# Mutations in an antibody Fv modelled against a Microgenomates acyl carrier protein

The target is an acyl carrier protein from the Microgenomates group, a member of a family of small helical proteins that hold growing fatty acid chains. The site lies mainly on its C-terminal helices and neighbouring loops, with a contribution from the N-terminus.

Target sequence: MDYFDQLRKLISEQFSIPEDSIEEDSLLDEDLSITDLDLEDLITQIQKKFDILIPAEEIPSFKKVSDIVAFLYNHAEGQQQS

Starting Fv: VH: QVQLVQSGAEVKKPGASVKVSCKASGYNFLNNLIHWVRQAPGQGLEYMGWILPKYDVTNYAQKFQGRVTMTRDTSISTVYMEVRRLRSDDTAVYYCATGRGALRVWGQGTLVTVSS VL: DIVMTQSPSSLSASVGDRVTITCRASQNIANYLHWYQHEPGKAPKLLIYAADKLGGGVTSRFSGSGSGTDFTLTISTLQPEDFATYYCLQSLYLPKTFGGGTKVDIK

Computed backbone of the complex, before any changes:
Amino acid sequence: MDYFDQLRKLISEQFSIPEDSIEEDSLLDEDLSITDLDLEDLITQIQKKFDILIPAEEIPSFKKVSDIVAFLYNHAEGQQQS
Amino acid sequence: QVQLVQSGAEVKKPGASVKVSCKASGYNFLNNLIHWVRQAPGQGLEYMGWILPKYDVTNYAQKFQGRVTMTRDTSISTVYMEVRRLRSDDTAVYYCATGRGALRVWGQGTLVTVSS
Amino acid sequence: DIVMTQSPSSLSASVGDRVTITCRASQNIANYLHWYQHEPGKAPKLLIYAADKLGGGVTSRFSGSGSGTDFTLTISTLQPEDFATYYCLQSLYLPKTFGGGTKVDIK
Repeated sequence: MDYFDQLRKLISEQFSIPEDSIEEDSLLDEDLSITDLDLEDLITQIQKKFDILIPAEEIPSFKKVSDIVAFLYNHAEGQQQS
Repeated sequence: QVQLVQSGAEVKKPGASVKVSCKASGYNFLNNLIHWVRQAPGQGLEYMGWILPKYDVTNYAQKFQGRVTMTRDTSISTVYMEVRRLRSDDTAVYYCATGRGALRVWGQGTLVTVSS
Repeated sequence: DIVMTQSPSSLSASVGDRVTITCRASQNIANYLHWYQHEPGKAPKLLIYAADKLGGGVTSRFSGSGSGTDFTLTISTLQPEDFATYYCLQSLYLPKTFGGGTKVDIK
């Protein structure tokens, strides 16, 4: 299970952005036009989909898609290594 | 099965740098974090930061920001942790560990001694 | 950074005793709390993850409880191999932070 693939699909569906145009180093604001309210909406959907909590103080660190991916790997429920 | 093997003990002088390696096997190296933790003599465990190898994303505890760099070589499933401008209070056993929220599998530890 | 306060810092106990160690977080961390056992000369070992889930291969003598800010590790019947130092770790806020540790010694 690759969180980048899942996140890419979520972003594509929520914001009508082609999946193929979303890369791990895509900038949320400059490349994908995901700012302020859009980011808060995305965070809400991520928390729901992955069943995790994202503290508000962590959100400013999300600049690239890969920043969110790393957060998912660090927090995803299940805490597994299989 | 899952195994993390670290490089050997180091002795360094103040002001030098040290680079500790952590070679992973038995799991999906690219899609799992490698964490670093240290323990100074007589002290508790101290969390240093993590790297996600596939995307080269790092996060460092504030105490180590600017002095610690984590890198990886994906071709040999290895992570490196470098501490620059070493001080005597950087003497510690350094551990790598893999896991997500919890640190599930740990390397054997690498003693780094900083002495003048 | 989230401060994790462990109590007690050390204790002495006999084989067969029930041992309780506590950990308090400076902010609500939900169930993002994990417990480790550390023997000198060895790597730390995961005992409990997500507050109350037993780590792989860990004896059921260990149990965890709590959520929010107050957490407890319990060893139901202390065995000779359990004399070690125990640490809690919170993983909700970055950086992750350890408690100060609880050393369990032979009485």

Numbering is sequential along each chain. Antibody residues are marked VH or VL, and all others belong to the target. Every structure, and every verdict on whether binding rises, falls or holds, comes from computation rather than measurement. Each trial is compared with the baseline, the best design up to that point.

## 1. VH R104H and VL Y32W

VH R104, in CDR-H3, grazes the target's tail at G78, Q80 and Q81. VL Y32, in CDR-L1, lies against L53 and H75 and hydrogen-bonds to the L53 backbone.

The variant is predicted to bind worse and is set aside. VH H104 gains a hydrogen bond to E77, but VL W32 touches only H75. Losing the tyrosine hydroxyl and its grip on L53 is a plausible cause, although the two mutations are not separated.

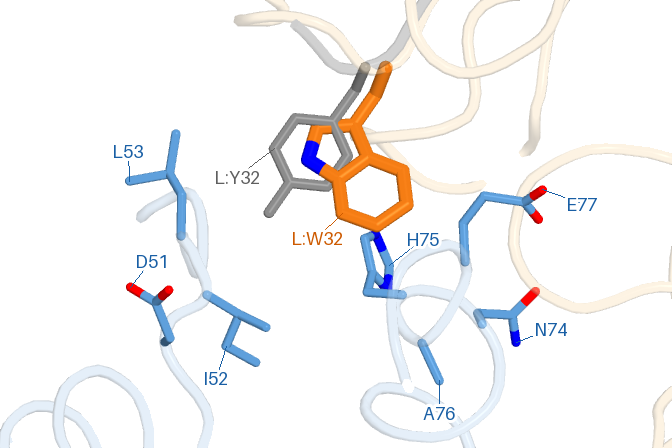
VL Y32W beside target L53 and H75, with the old side chain gray, the new one orange and target residues blue. In every panel, a dashed line is a polar contact in that particular model; only those that persist from model to model count as bonds in the text.

## 2. VL K96R

VL K96, in CDR-L3, hydrogen-bonds to N74.

Predicted binding is worse with arginine, so lysine stays. VL R96 bonds to N74 and also to its backbone, while VH R100 loses a hydrogen bond to Y3. The bulkier guanidinium may fit less comfortably, but the contacts offer no clear explanation.

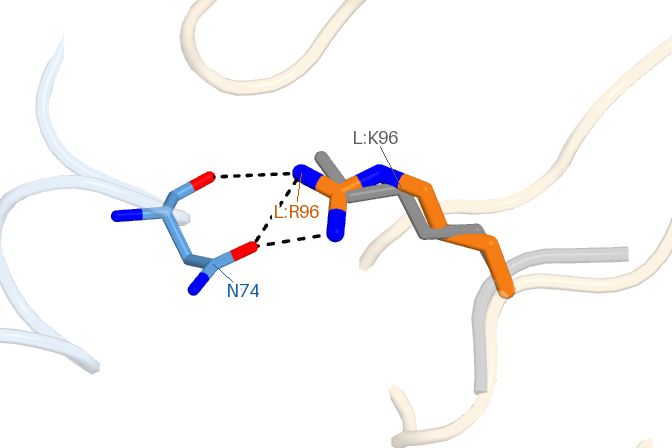
VL K96R with target N74.

## 3. VL Y32R and VL S91F

VL Y32 contacts L53 and H75, and VL S91, in CDR-L3, hydrogen-bonds to H75 through its backbone.

This pair is predicted to bind far worse and is dropped. No reliable pose emerges. Removing the ring at VL 32 or crowding a phenyl group into VL 91 could each disturb the fit around H75.

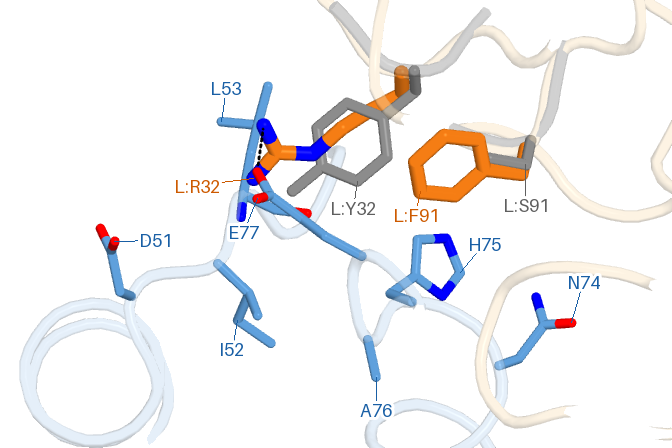
VL Y32R and VL S91F near target L53, N74 and H75.

## 4. VH Y55L and VL Y93K

VH Y55, in CDR-H2, hydrogen-bonds to D2 and covers F4, E24, S66 and V69. VL Y93, in CDR-L3, rests on P55.

A much worse binder is predicted, and neither mutation is kept. VH L55 retains E24, S66 and V69 but loses D2 and F4. VL K93 leaves P55 for a salt bridge with E57. An exposed ion pair may be poor compensation for lost ring packing, though either mutation could be responsible.

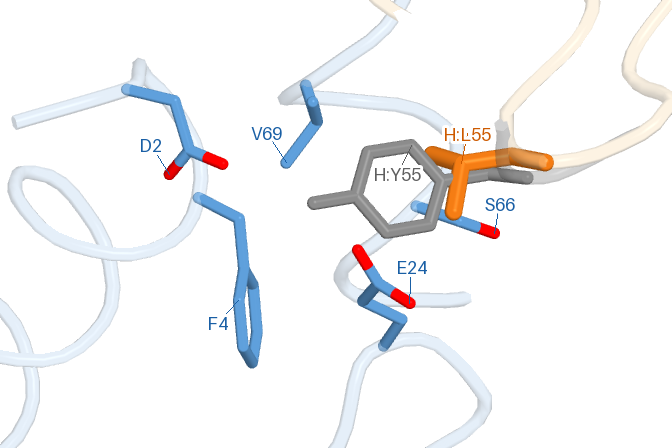
VH Y55L among target D2, F4, E24, S66 and V69.

## 5. VH L52M and VH Y55H

Both positions are in CDR-H2. VH L52 sits against A70 and Y73, and VH Y55 spans the neighbouring patch around F4 and V69.

Together they are predicted to bind far worse, leaving the baseline unchanged. The Fv cannot be placed with confidence. A more flexible chain beside a smaller, more polar ring may loosen the loop's fit, but the individual effects are unknown.

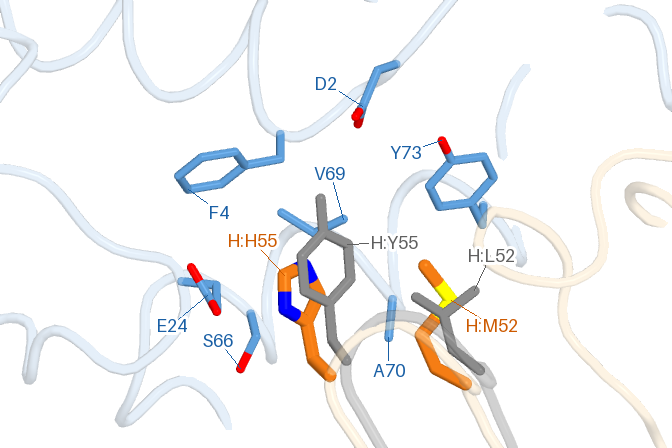
VH L52M and VH Y55H laid onto the baseline pose, near target D2, F4, V69, A70 and Y73.

## 6. VL L92S

VL L92, in CDR-L3, packs against L53 and P55, and its backbone hydrogen-bonds to H75.

This single mutation is predicted to make binding far worse and is rejected. The model finds no dependable pose. Serine is short and polar, so it probably leaves uncovered the nonpolar patch that leucine fits.

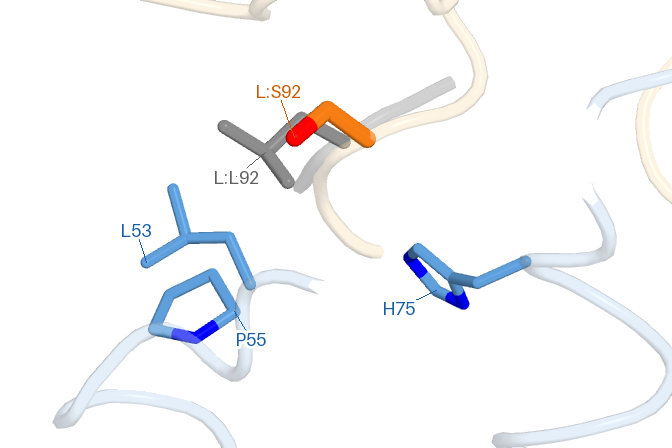
VL L92S with target L53, P55 and H75.

## 7. VH T98S and VH G101D

In CDR-H3, VH T98 has no persistent target contact, while VH G101 forms a main-chain hydrogen bond with N74.

The prediction is for worse binding, and both are discarded. VH S98 still makes no steady contact. VH D101 touches N74, H75 and E77 and bonds to the E77 backbone, but the main-chain bond to N74 is gone. Its carboxylate also lies near that of E77, so repulsion may contribute.

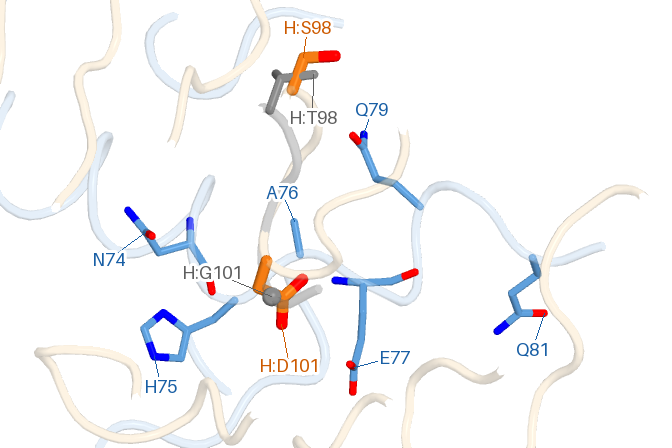
VH G101D and VH T98S, with target N74, H75, A76 and E77.

## 8. VH Y55T and VH A102L

VH Y55 reaches D2, F4, E24, S66 and V69. VH A102, in CDR-H3, does not steadily touch the target.

Predicted binding is about the same, and the baseline stands. VH T55 keeps only S66, and VH L102 reaches G78. Elsewhere, VH K54 gains a salt bridge to E24, VL Y32 meets Q79 and VL L94 meets F71, while VH R100 and VH G101 lose contacts. Gains may offset losses. Tyrosine at VH 55 thus appears dispensable in this combination, which cautions against blaming that position alone for trials 4 and 5.

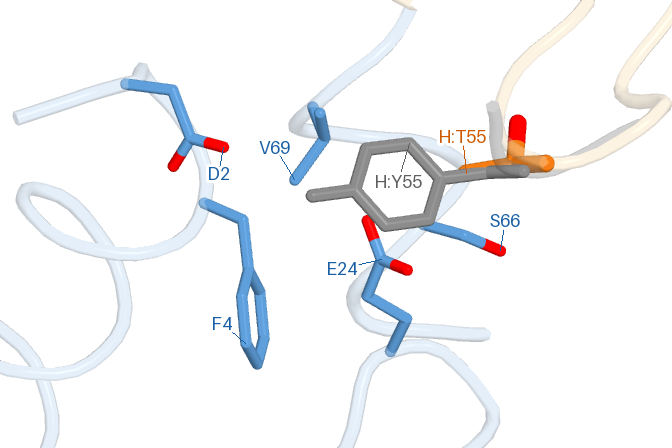
VH Y55T with target D2, F4, E24, S66 and V69.

## 9. VH R100Y and VH A102F

VH R100, in CDR-H3, lies along Y73 and hydrogen-bonds to Y3. VH A102 has no lasting contact.

The double mutant is predicted to bind far worse and is not retained. Its pose is too uncertain to interpret. Two rigid rings might overfill this short loop, or the arginine itself might be missed.

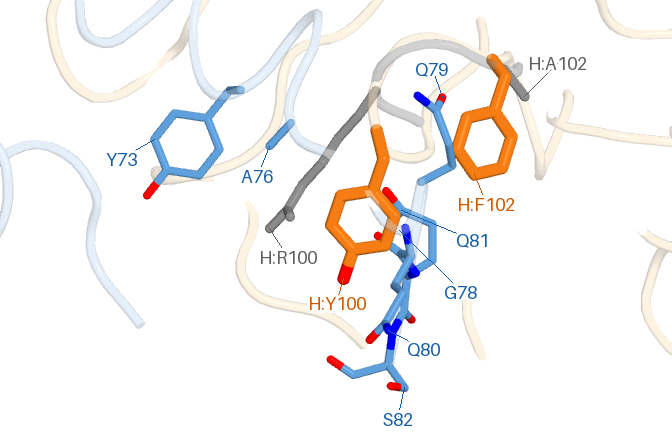
VH R100Y and VH A102F laid onto the baseline pose, near target Y73, A76 and G78 to S82.

## 10. VH G99A

VH G99, in CDR-H3, makes no steady contact with the target.

Alanine is predicted to bind worse, so glycine remains. VH A99 has no steady contact either, yet the hydrogen bonds from VH G101 to N74 and VH Y55 to D2 disappear, as does VL L94 packing on E58. The effect is probably indirect, with glycine allowing a loop shape that a methyl group hinders.

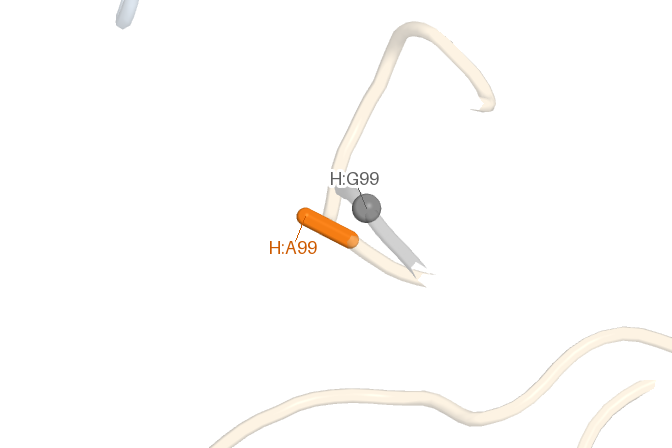
VH G99A with the old binder laid onto the new pose and no target residue near enough to draw.

## 11. VH R104E

VH R104 only brushes G78, Q80 and Q81.

Reversing its charge leaves predicted binding essentially unchanged, and the mutation is not adopted. VH E104 skims Q81, while VH R100 picks up E77 and VL Y32 picks up Q79. This peripheral position seems tolerant, which points tentatively to VL Y32W as the cost in trial 1.

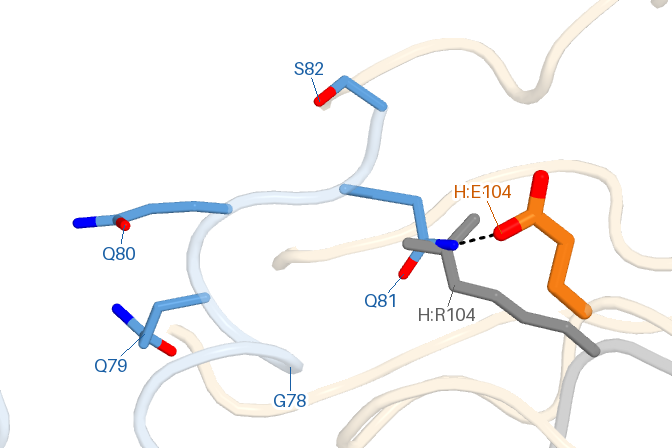
VH R104E beside the target's tail, G78 to S82.

## 12. VL L92Y

VL L92 covers L53 and P55 and bonds to H75 through its backbone.

With tyrosine, the Fv is predicted to bind worse, and leucine is retained. VL Y92 preserves those contacts and adds packing on H75, but the bonds from VL S91 to H75, VH Y55 to D2 and VH R100 to Y3 are lost. Taken with trial 6, this suggests a patch that needs nonpolar bulk, but where a large ring shifts the surrounding fit.

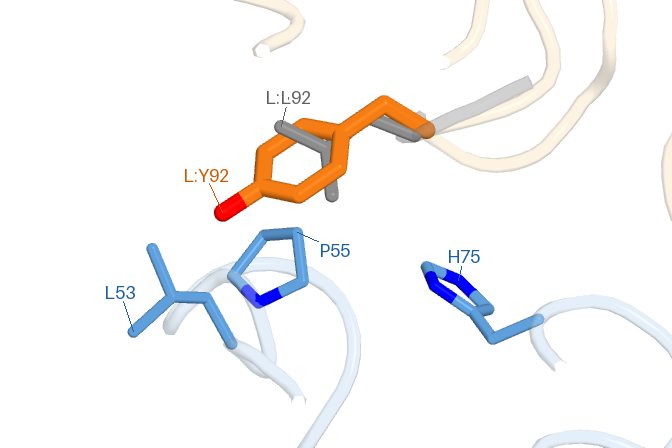
VL L92Y with target L53, P55 and H75.

## 13. VL Y93F

VL Y93 rests against P55.

The variant is predicted to bind about as well, and the baseline is kept. VL F93 stays on P55 and also touches E57, while VH Y55 loses S66. Aromatic rings pack well against proline, and the hydroxyl appears to add little.

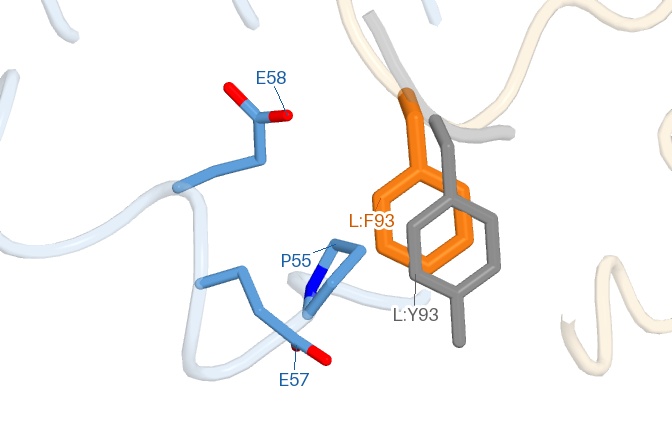
VL Y93F with target P55, E57 and E58.

## 14. VL S91G

VL S91 engages H75 through a backbone hydrogen bond.

Glycine is predicted to bind better, and this variant becomes the baseline. The bond to H75 persists and no new contact appears. Removing the side chain may relieve crowding or backbone strain, consistent with the result for phenylalanine in trial 3. The VH R100 bond to Y3 is lost here too, so its loss is unlikely to explain earlier declines by itself.

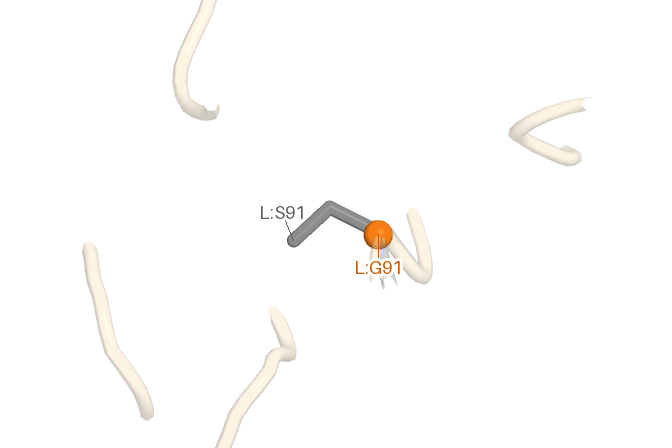
VL S91G, with no target residue near enough to draw.

## 15. VH N31Y and VL L94Q

These are added to the VL S91G baseline. VH N31, in CDR-H1, touches Y73. VL L94, in CDR-L3, packs against E58 and H75 and hydrogen-bonds to E58 through its backbone.

Better binding is predicted, and both are carried forward. VH Y31 spans D2 and Y73, and VL Q94 holds E58 but releases H75. VH R100 gains main-chain bonds with A76 and E77, and VH R104 meets E77, while VH K54 loses its salt bridge to D2. The larger ring may cover more surface, and glutamine may suit an acidic neighbour better than leucine does, but neither can be credited alone.

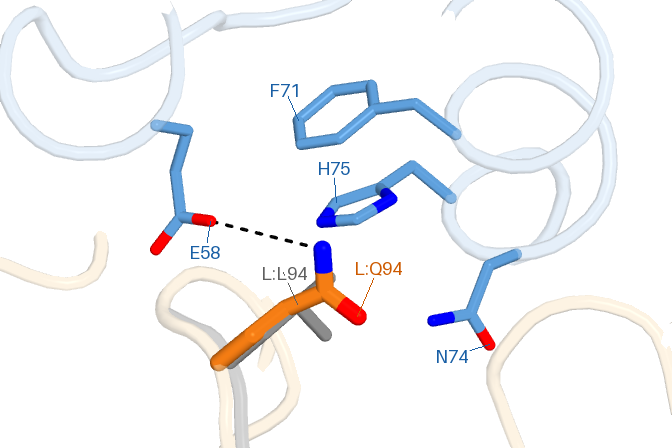
VL L94Q with target E58, F71, N74 and H75.

## Final design and what the target favors

The best design combines VH N31Y, VL S91G and VL L94Q. It is predicted to bind far better than the start, with moderate confidence in the modelled interface.

Final Fv: VH: QVQLVQSGAEVKKPGASVKVSCKASGYNFLYNLIHWVRQAPGQGLEYMGWILPKYDVTNYAQKFQGRVTMTRDTSISTVYMEVRRLRSDDTAVYYCATGRGALRVWGQGTLVTVSS VL: DIVMTQSPSSLSASVGDRVTITCRASQNIANYLHWYQHEPGKAPKLLIYAADKLGGGVTSRFSGSGSGTDFTLTISTLQPEDFATYYCLQGLYQPKTFGGGTKVDIK

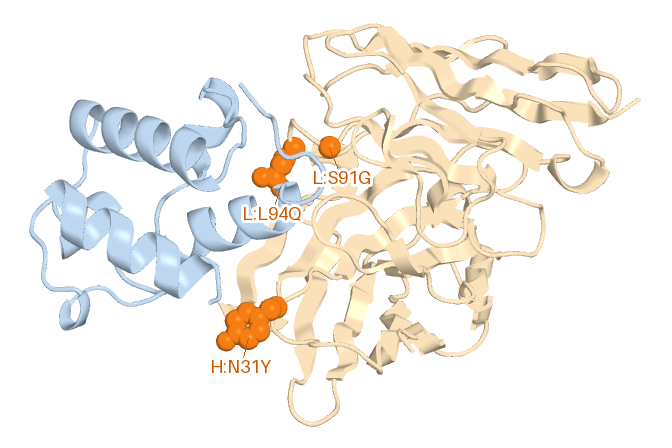
The final complex, with the target pale blue, the Fv pale orange and the mutated side chains as orange spheres.

The predictions favor a close fit around target Y73, N74 and H75, supported by nonpolar packing on L53 and P55. In VL, they prefer leucine at 92 over serine or tyrosine, glycine at 91, and lysine over arginine at 96, facing N74. Either tyrosine or phenylalanine serves at VL 93. Tyrosine at VL 32, bonding to the L53 backbone, looks worth keeping, although it is replaced only in pairs.

In VH, L33, W50, L52 and V57 cover the helical face from S66 to N74, while Y55 extends to the N-terminus but may be replaceable. CDR-H3 is favored with glycine at 99 and, less certainly, arginine at 100 and glycine at 101, whereas VH 104 tolerates either charge. VH Y31 and VL Q94 are favored as a pair.

The predictions argue against bulky residues at VL 91, paired rings in CDR-H3 and an acid at VH 101 beside E77. An added hydrogen bond or salt bridge does not by itself signal better predicted binding.